User: What chemical problem does a minibinder face at this site on a LexA family protein from Pseudoalteromonas?

Expert: The site combines an exposed strand edge, hydrophobic side chains and scattered charges. A binder has to supply backbone hydrogen bonds and cover nonpolar surface while accommodating the polar groups nearby. All structures and binding outcomes here are computed predictions, not measurements.

User: The target sequence is: MITSNIDMITEFKSLGKTLDELFFDQDCCFVGQVSGESMVDAGIFPGNVLIINRRLKPVHMDIIVCVFNGQFICKYIDLKNNQLISANDKYKPVKITEHDEFSLEGVVANSLNFFRKPVGLAG

The starting binder is: MDDDDDFVDIIAIFERKRDENGREYRELTVFDPKKGRPLYSARFPADISFAELLLEFLRFYFRRR

Modelled complex:
């Protein structure tokens, strides 16, 4: 019996472009620093730097940054139940009601966790 | 108002603006949303990339330590 093939890299290829060009939407992103623990089960830890894309249309359970009652917060967006969900069992879902101020500012594309200072900043 | 652990407490925005001669540039503005004024602002050539702007923010970010 021939074992089923798992598709492997059939051709090793240089990217030909910088990671910047490949991974970032150059004009539609902003950056935010996280101060809390409500998203740790999503891999977003205190002190992480979020890259937030304003151009992406949110889909159900995207990680977003929003202004909620005057505060910038980072949560899952439950589009089906119109609520904000933390990635942490200690935090309960929060319904978005007609009396709340809510503005979705963008979809979180990346979270950067720096274990060491980037080499490019050594000067 | 809830002061728990879910805040985004430093925001950096990257805007395209025009100077008095109509020439385009990029402006980095860093602010704390809870305060009424920017913490840091700087201008860069219009062709600066996002990664270069992010690196400039990270210079500010690591200096706060």
């Amino acid at each position: 019996m021939i074992t089923s093939n798992i598709d492997m890299i059939t051709e090793f290829k240089s990217l030909g472009k910088t990671l910047d060009e490949l991974f970032f939407d150059q004009d539609c992103c902003f950056v935010g620093q996280v101060s809390g623990e409500s998203m740790v089960d999503a891999g977003i830890f205190p002190g992480n730097v979020l890259i937030i894309n304003r151009r992406l249309k949110p889909v159900h359970m995207d990680i977003i940054v929003c202004v909620f009652n005057g505060q910038f917060i980072c949560k899952y967006i439950d589009l089906k139940n119109n609520q904000l969900i933390s990635a942490n069992d200690k935090y309960k879902p929060v319904k978005i009601t007609e009396h709340d101020e809510f503005s979705l500012e963008g979809v979180v594309a990346n979270s950067l966790n720096f274990f060491r200072k980037p080499v490019g900043l050594a000067g | 108002m809830d002061d728990d652990d879910d805040f985004v407490d430093i925001i950096a925005i990257f805007e395209r603006k025009r100077d008095e001669n109509g020439r385009e540039y990029r402006e980095l503005t860093v602010f704390d949303p809870k305060k009424g004024r920017p913490l840091y602002s700087a201008r860069f050539p219009a062709d600066i990339s996002f990664a270069e702007l992010l690196l400039e923010f990270l210079r500010f970010y690591f200096r706060r330590r």

How does this binder sit?

Expert: Its first strand and the preceding loop pair with the target's backbone around V31 to S35. Its helix runs from target D20 and F24 across to F114 and L121. This is the initial working design, and each variant is compared with the working design of the moment.

User: How does V8F rate as a modification to the binder?

Expert: Most likely very beneficial to binding, so it becomes the working design. In the loop before the first strand, valine touches target G32, V65, F72 and I73. Phenylalanine gives up I73 and a backbone hydrogen bond to F72, but reaches V34 and L50. The ring probably fills a hydrophobic pocket that valine leaves partly empty. Binder F7 also gains a backbone hydrogen bond with target G36.

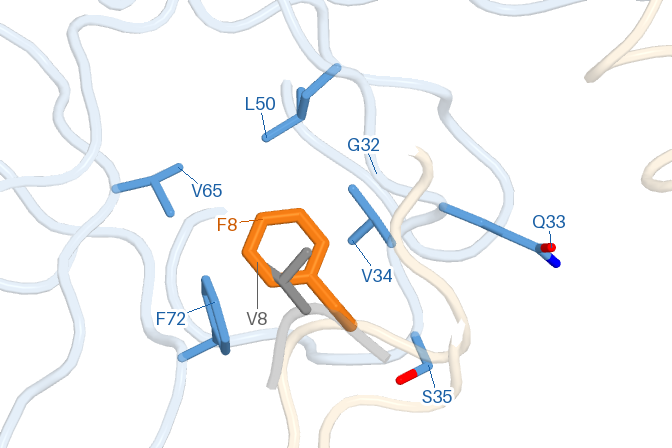
V8F near target V34, L50, V65 and F72, with the old side chain gray, the new one orange and target residues blue. Each close-up shows one of several predicted models, with close polar atoms joined by dashes; only those that persist from model to model count as bonds in the text.

User: What do F31D, F62L and R64K together mean for target engagement?

Expert: Probably much weaker engagement, so they are set aside. On the binder's second strand, F31 rests against target F72, a contact aspartate loses. Near the helix end, L62 retains target K117 and L121 but drops F114 and P118. R64 only grazes target Q33, and lysine has no lasting contact. Lost aromatic packing may explain the result, though no single replacement can be blamed.

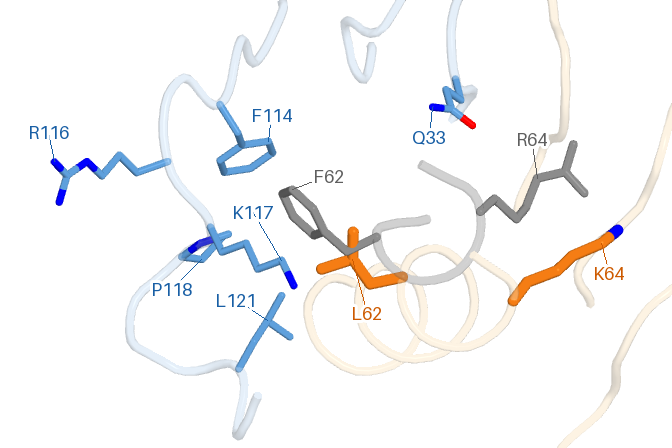
F62L and R64K with target Q33, F114, K117, P118 and L121.

User: I'm thinking about D9N. Is it worth it?

Expert: Not for binding; no change is expected, and D9 stays. Both residues pair this first-strand position with the backbone of target Q33. Asparagine adds another hydrogen bond to Q33 while one to target S35 disappears, apparently an even trade.

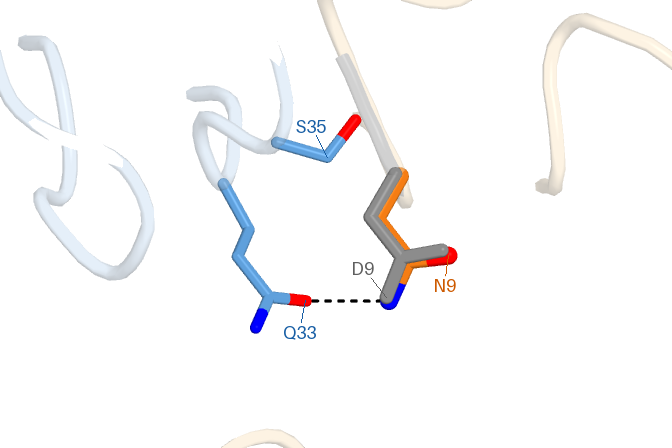
D9N beside target Q33 and S35.

User: Does the binder bind better with F50R?

Expert: No, it is predicted to bind worse, so F50 stays. At the start of the helix, the ring lies against target F24, Q26, C29, V31 and I51. Arginine forms a salt bridge with target D20 but abandons C29, V31 and I51. An ion pair that must compete with water probably cannot repay that lost hydrophobic contact.

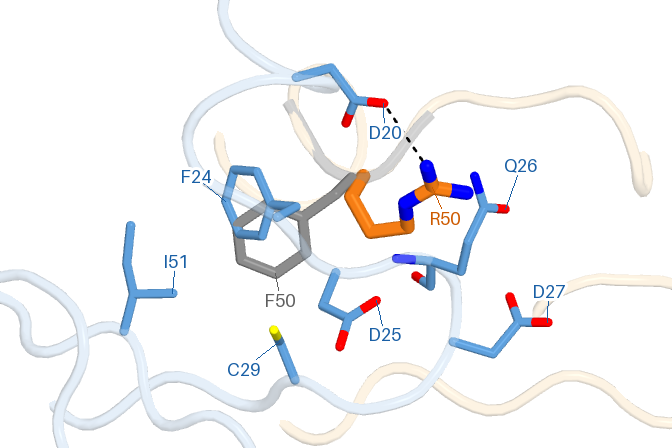
F50R among target D20, F24, Q26, C29 and I51.

User: Would a variant with I11G, P33G and L55E bind better or worse than the working design?

Expert: Far worse, by prediction, so it is dropped. Binder I11, on the first strand, meets target F30 and F72, and binder P33, in a loop, also meets F72. The glycines hardly reach either ring. On the helix, E55 keeps target L121 but loses G120. Stripping side chains from the aromatic patch and loosening the backbone are plausible costs, inseparable here from the added charge.

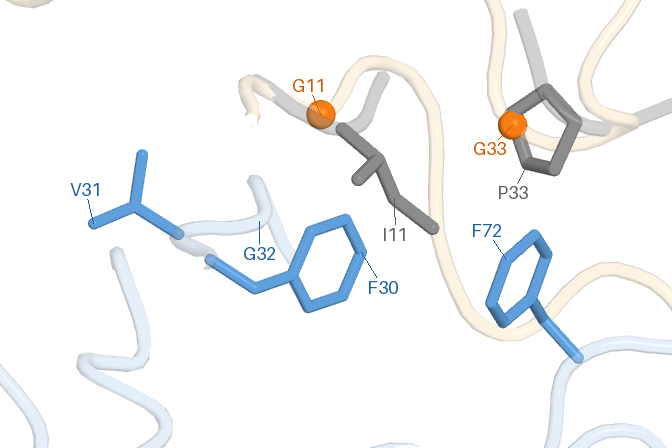
I11G and P33G near target F30, V31, G32 and F72.

User: How would you rate D9L, F14I and L54Y together?

Expert: Most likely very harmful to binding, and none is kept. L9 preserves the pairing with target Q33 but loses the hydrogen bond to S35. Further along the strand, I14 loses phenylalanine's contact with target V31. On the helix, L54 only brushes the target, whereas tyrosine presses against F24 and V31. Binder F50 meanwhile loses target V31 and I51, so the tyrosine may be crowding it.

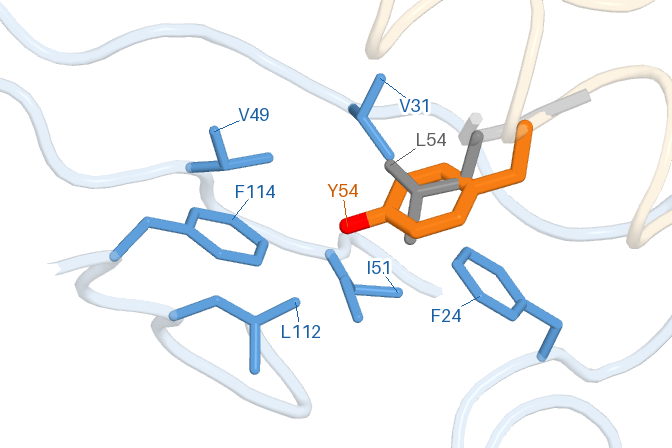
L54Y with target F24, V31, V49, I51 and L112.

User: What do you predict for engagement with F8W, I11K and S49Q?

Expert: Probably much weaker engagement, so the working design stands. Tryptophan still occupies the pocket, adding target Q33 and I52 but losing V34. Lysine gives up isoleucine's packing against target F30 and F72. Position 49, just before the helix, only skims target D20 and Q26 either way. A charge beside the aromatic patch or an oversized ring could each be responsible.

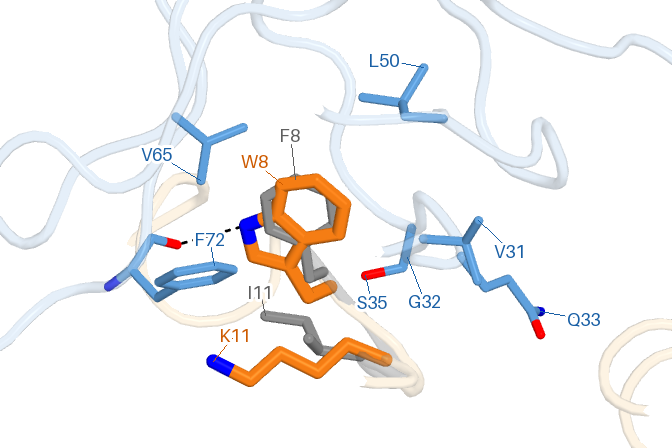
F8W and I11K near target V31, G32, Q33, L50, V65 and F72.

User: Are F7W, A12Y and R16N worth making?

Expert: Probably not; binding is predicted to fall sharply, and they are discarded. In the working design, loop residue F7 nestles against target V34, G36, M39 and C74. On the strand, A12 pairs with target V31 and R16 forms a salt bridge with target D27. The variant cannot be placed reliably on the target, so its contacts and the cause remain uncertain.

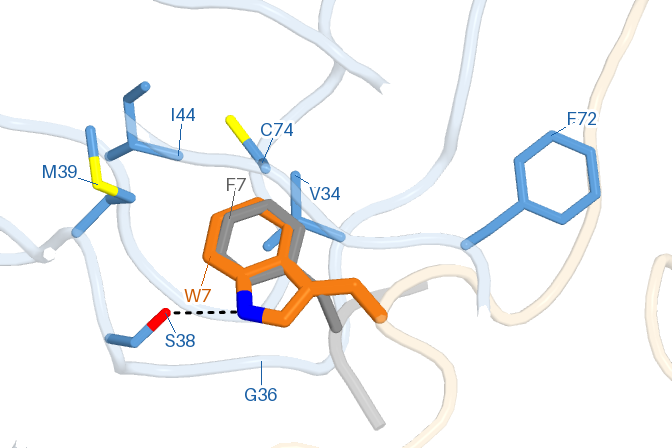
F7W with target V34, G36, M39 and C74.

User: Does the binder hold the target better with M1Y, F8L and I10Y?

Expert: No, the prediction is weaker binding, so this variant is left behind. Neither residue at position 1 has a stable contact, and Y10 pairs with and leans on target Q33 just as isoleucine does. The clearest change is in the pocket, where L8 keeps target V34, V65 and F72 but misses G32 and L50. Poorer filling is a likely, though not isolated, cause.

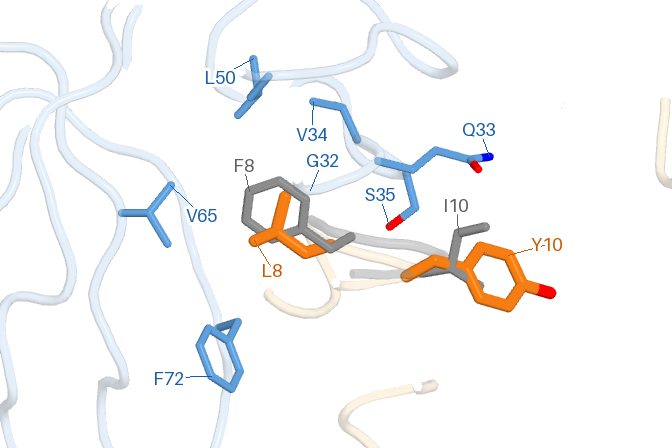
F8L and I10Y near target G32, Q33, V34, L50, V65 and F72.

User: Would A51L, L58H and R59M together bind better or worse?

Expert: Worse than the working design in the prediction, so these helix replacements are dropped. L51 keeps its backbone hydrogen bond to target D20 but no longer packs there. H58 retains target F114, adds P118 and hydrogen-bonds to Q33. M59 moves from target L121 to P118 and V119. Elsewhere, binder F50 loses target V31 and binder Y61 loses its hydrogen bond to target G47, suggesting a less favorable seating of the helix.

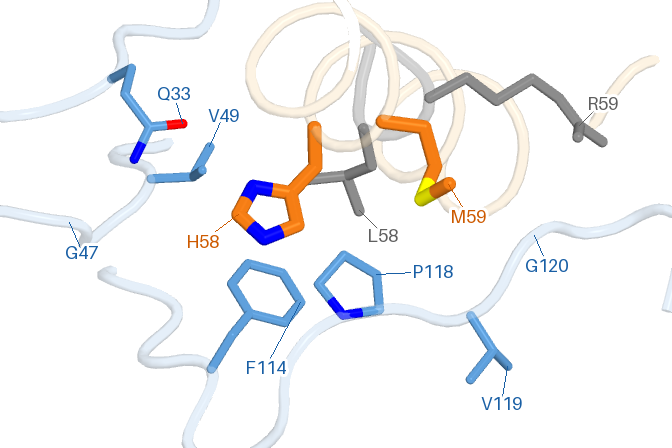
L58H and R59M with target Q33, F114, P118 and V119.

User: How does L58K rate on its own?

Expert: Harmful to binding, most likely, so L58 stays. Lysine leaves target F114, lies against V49 and hydrogen-bonds to Q33. As in the histidine variant, that polar bond comes with no predicted gain. This hydrophobic stretch probably suits leucine better than a charge that must shed water.

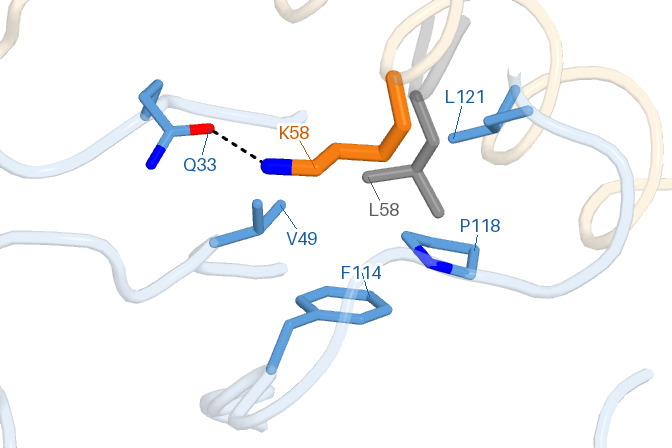
L58K among target Q33, V49 and F114.

User: What is the consequence of D9S for engagement?

Expert: Probably no change, and D9 remains. Serine keeps the backbone pairing with target Q33 and adds hydrogen bonds to that residue, while losing the packing there and the bond to target S35. Together with asparagine, it suggests that the pairing matters more than which small polar side chain sits here.

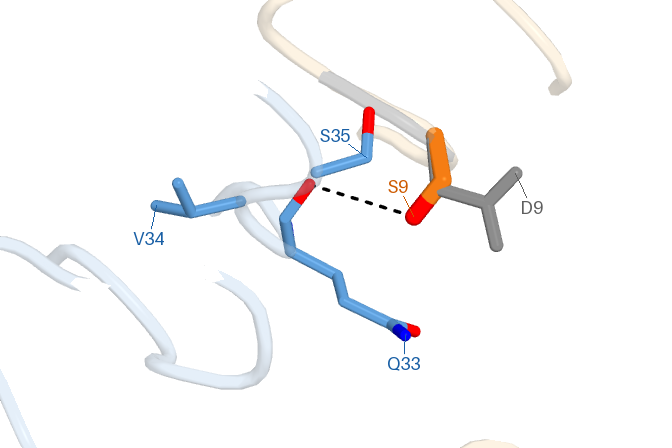
D9S beside target Q33, V34 and S35.

User: I'm considering F62D. Is it worthwhile?

Expert: Not for binding, which is expected to stay about level, so F62 is retained. The ring's packing against target F114, K117, P118 and L121 gives way to a salt bridge with K117, and binder L58 picks up target L121. These gains may offset the loss. The ring therefore looks dispensable, which makes F62L a less convincing explanation for its earlier variant's result.

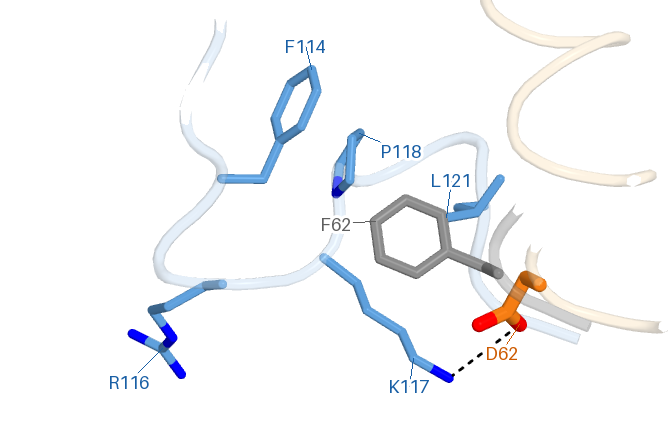
F62D with target F114, K117, P118 and L121.

User: Is binding better with F7E, F8L and A51V?

Expert: No, it is predicted to be worse, and they are not adopted. Glutamate leaves target V34, G36, M39 and C74 and hydrogen-bonds to Q71. L8 again misses target G32 and L50, while V51 adds a contact with target F24. The loop forms new polar contacts, but these apparently fail to make up for its two missing rings.

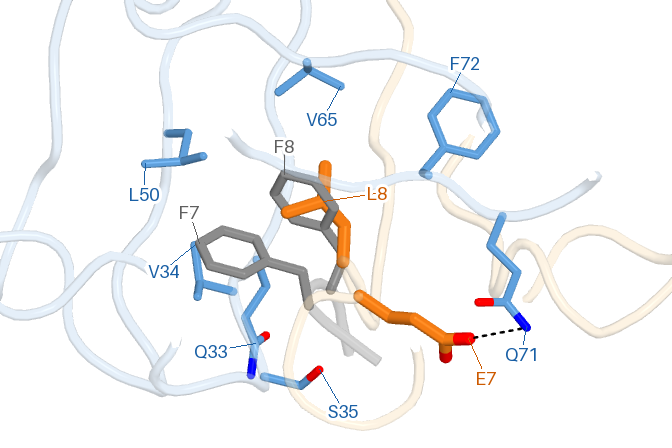
F7E and F8L near target V34, S35, L50, V65, Q71 and F72.

User: Would the F7R, L55I and F57L variant bind better or worse?

Expert: Far worse than the working design, as modelled, so it is set aside. Arginine keeps the backbone bonds to target S35 but loses all of F7's packing. On the helix, I55 loses target G120 and scarcely reaches L121, while L57 keeps target V31 but loses V49. Packing thins at all three positions, and the cost may be shared.

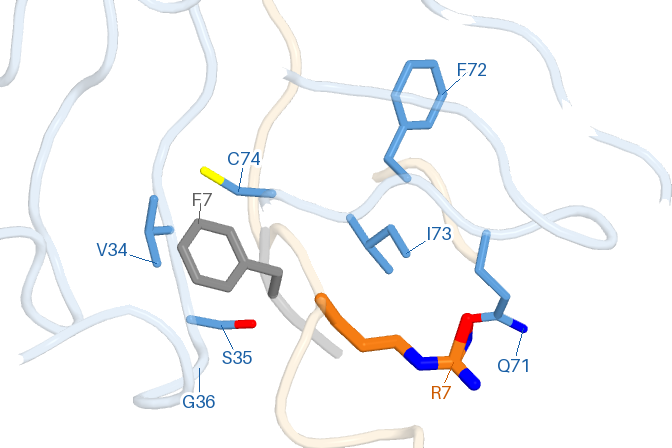
F7R with target V34, S35, G36 and C74.

User: How do you rate D5N?

Expert: Neutral for binding, most likely, so D5 stays. In the binder's opening loop, a backbone hydrogen bond to target Q71 becomes simple packing against it. The charge here seems to matter little.

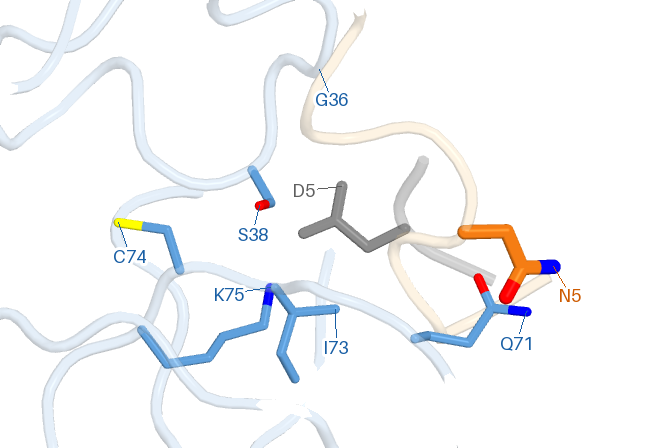
D5N near target G36, S38, Q71 and K75.

User: What happens to engagement with M1L, I10Y and I13Y?

Expert: Probably stronger engagement, and all three enter the working design. Leucine touches target V94, where methionine has no settled contact. Y10 preserves the contacts with target Q33. On the same strand, I13 merely grazes target F30, whereas tyrosine lies against both F30 and R54. An aromatic ring suits a phenyl group and an arginine alike, making Y13 a plausible contributor, though it is not tested alone.

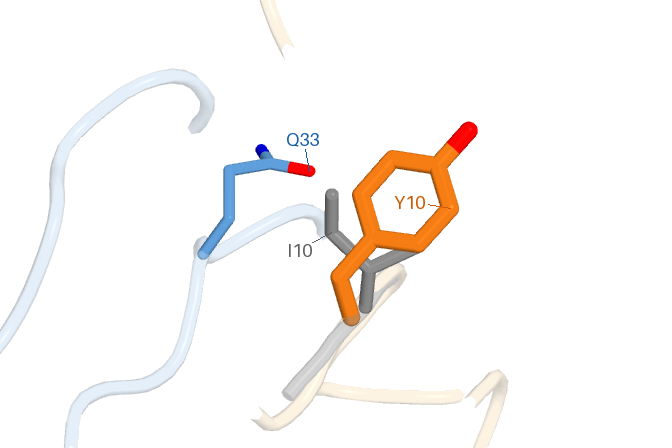
I10Y beside target Q33.

User: What about L1N? Is it worth it?

Expert: Not for binding; no change is predicted, and L1 stays. Asparagine nearly loses leucine's contact with target V94. That contact thus seems to add little, pointing to one or both tyrosines as the source of the preceding gain.

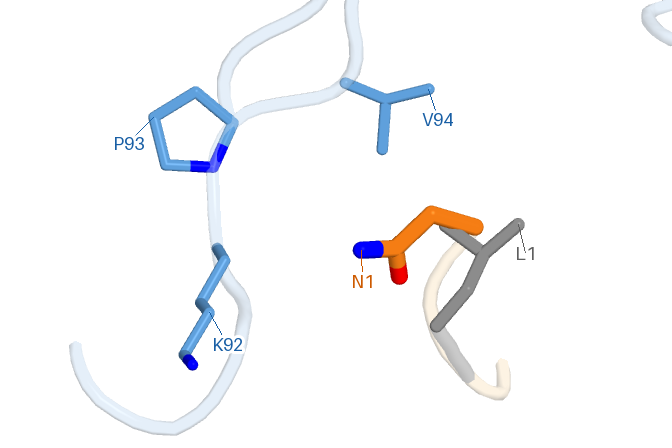
L1N near target K92, P93 and V94.

User: Which design comes out best overall?

Expert: The one carrying M1L, V8F, I10Y and I13Y, with a confidently modelled interface and far better predicted binding than the start.

Its sequence is: LDDDDDFFDYIAYFERKRDENGREYRELTVFDPKKGRPLYSARFPADISFAELLLEFLRFYFRRR

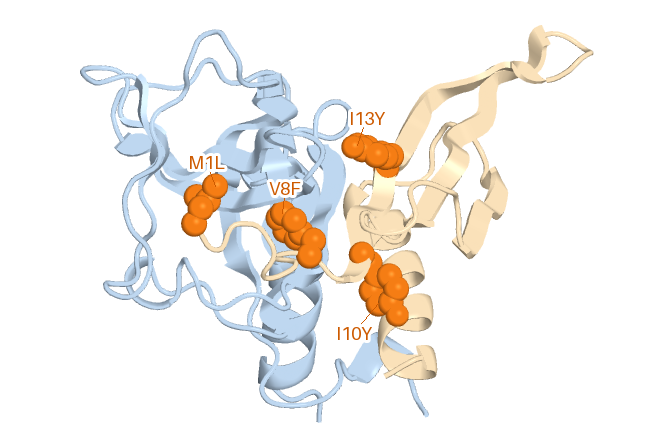
The final complex, with the target pale blue, the binder pale orange and side chains that differ from the start as orange spheres.

User: What does this target want from a binder?

Expert: The predictions favor a strand paired with target V31 to S35, anchored by hydrophobic side chains. The clearest preferences come from single replacements: phenylalanine at binder position 8 for the pocket of target V34, L50, V65 and F72, phenylalanine at 50 against target F24, C29 and I51, and leucine at 58 beside target F114.

Combined replacements give softer support for an aromatic at binder position 7, nonpolar cover from 11, 31 and 33 over target F30 and F72, and tyrosines at 10 and 13. Binder positions 1, 5, 9 and 62 tolerate the polar single replacements tried, with no predicted gain.

The predictions argue against shrinking the pocket-filling ring, stripping side chains from the aromatic patch, or putting a positive charge at binder position 50 or 58, even when it brings a new salt bridge or hydrogen bond.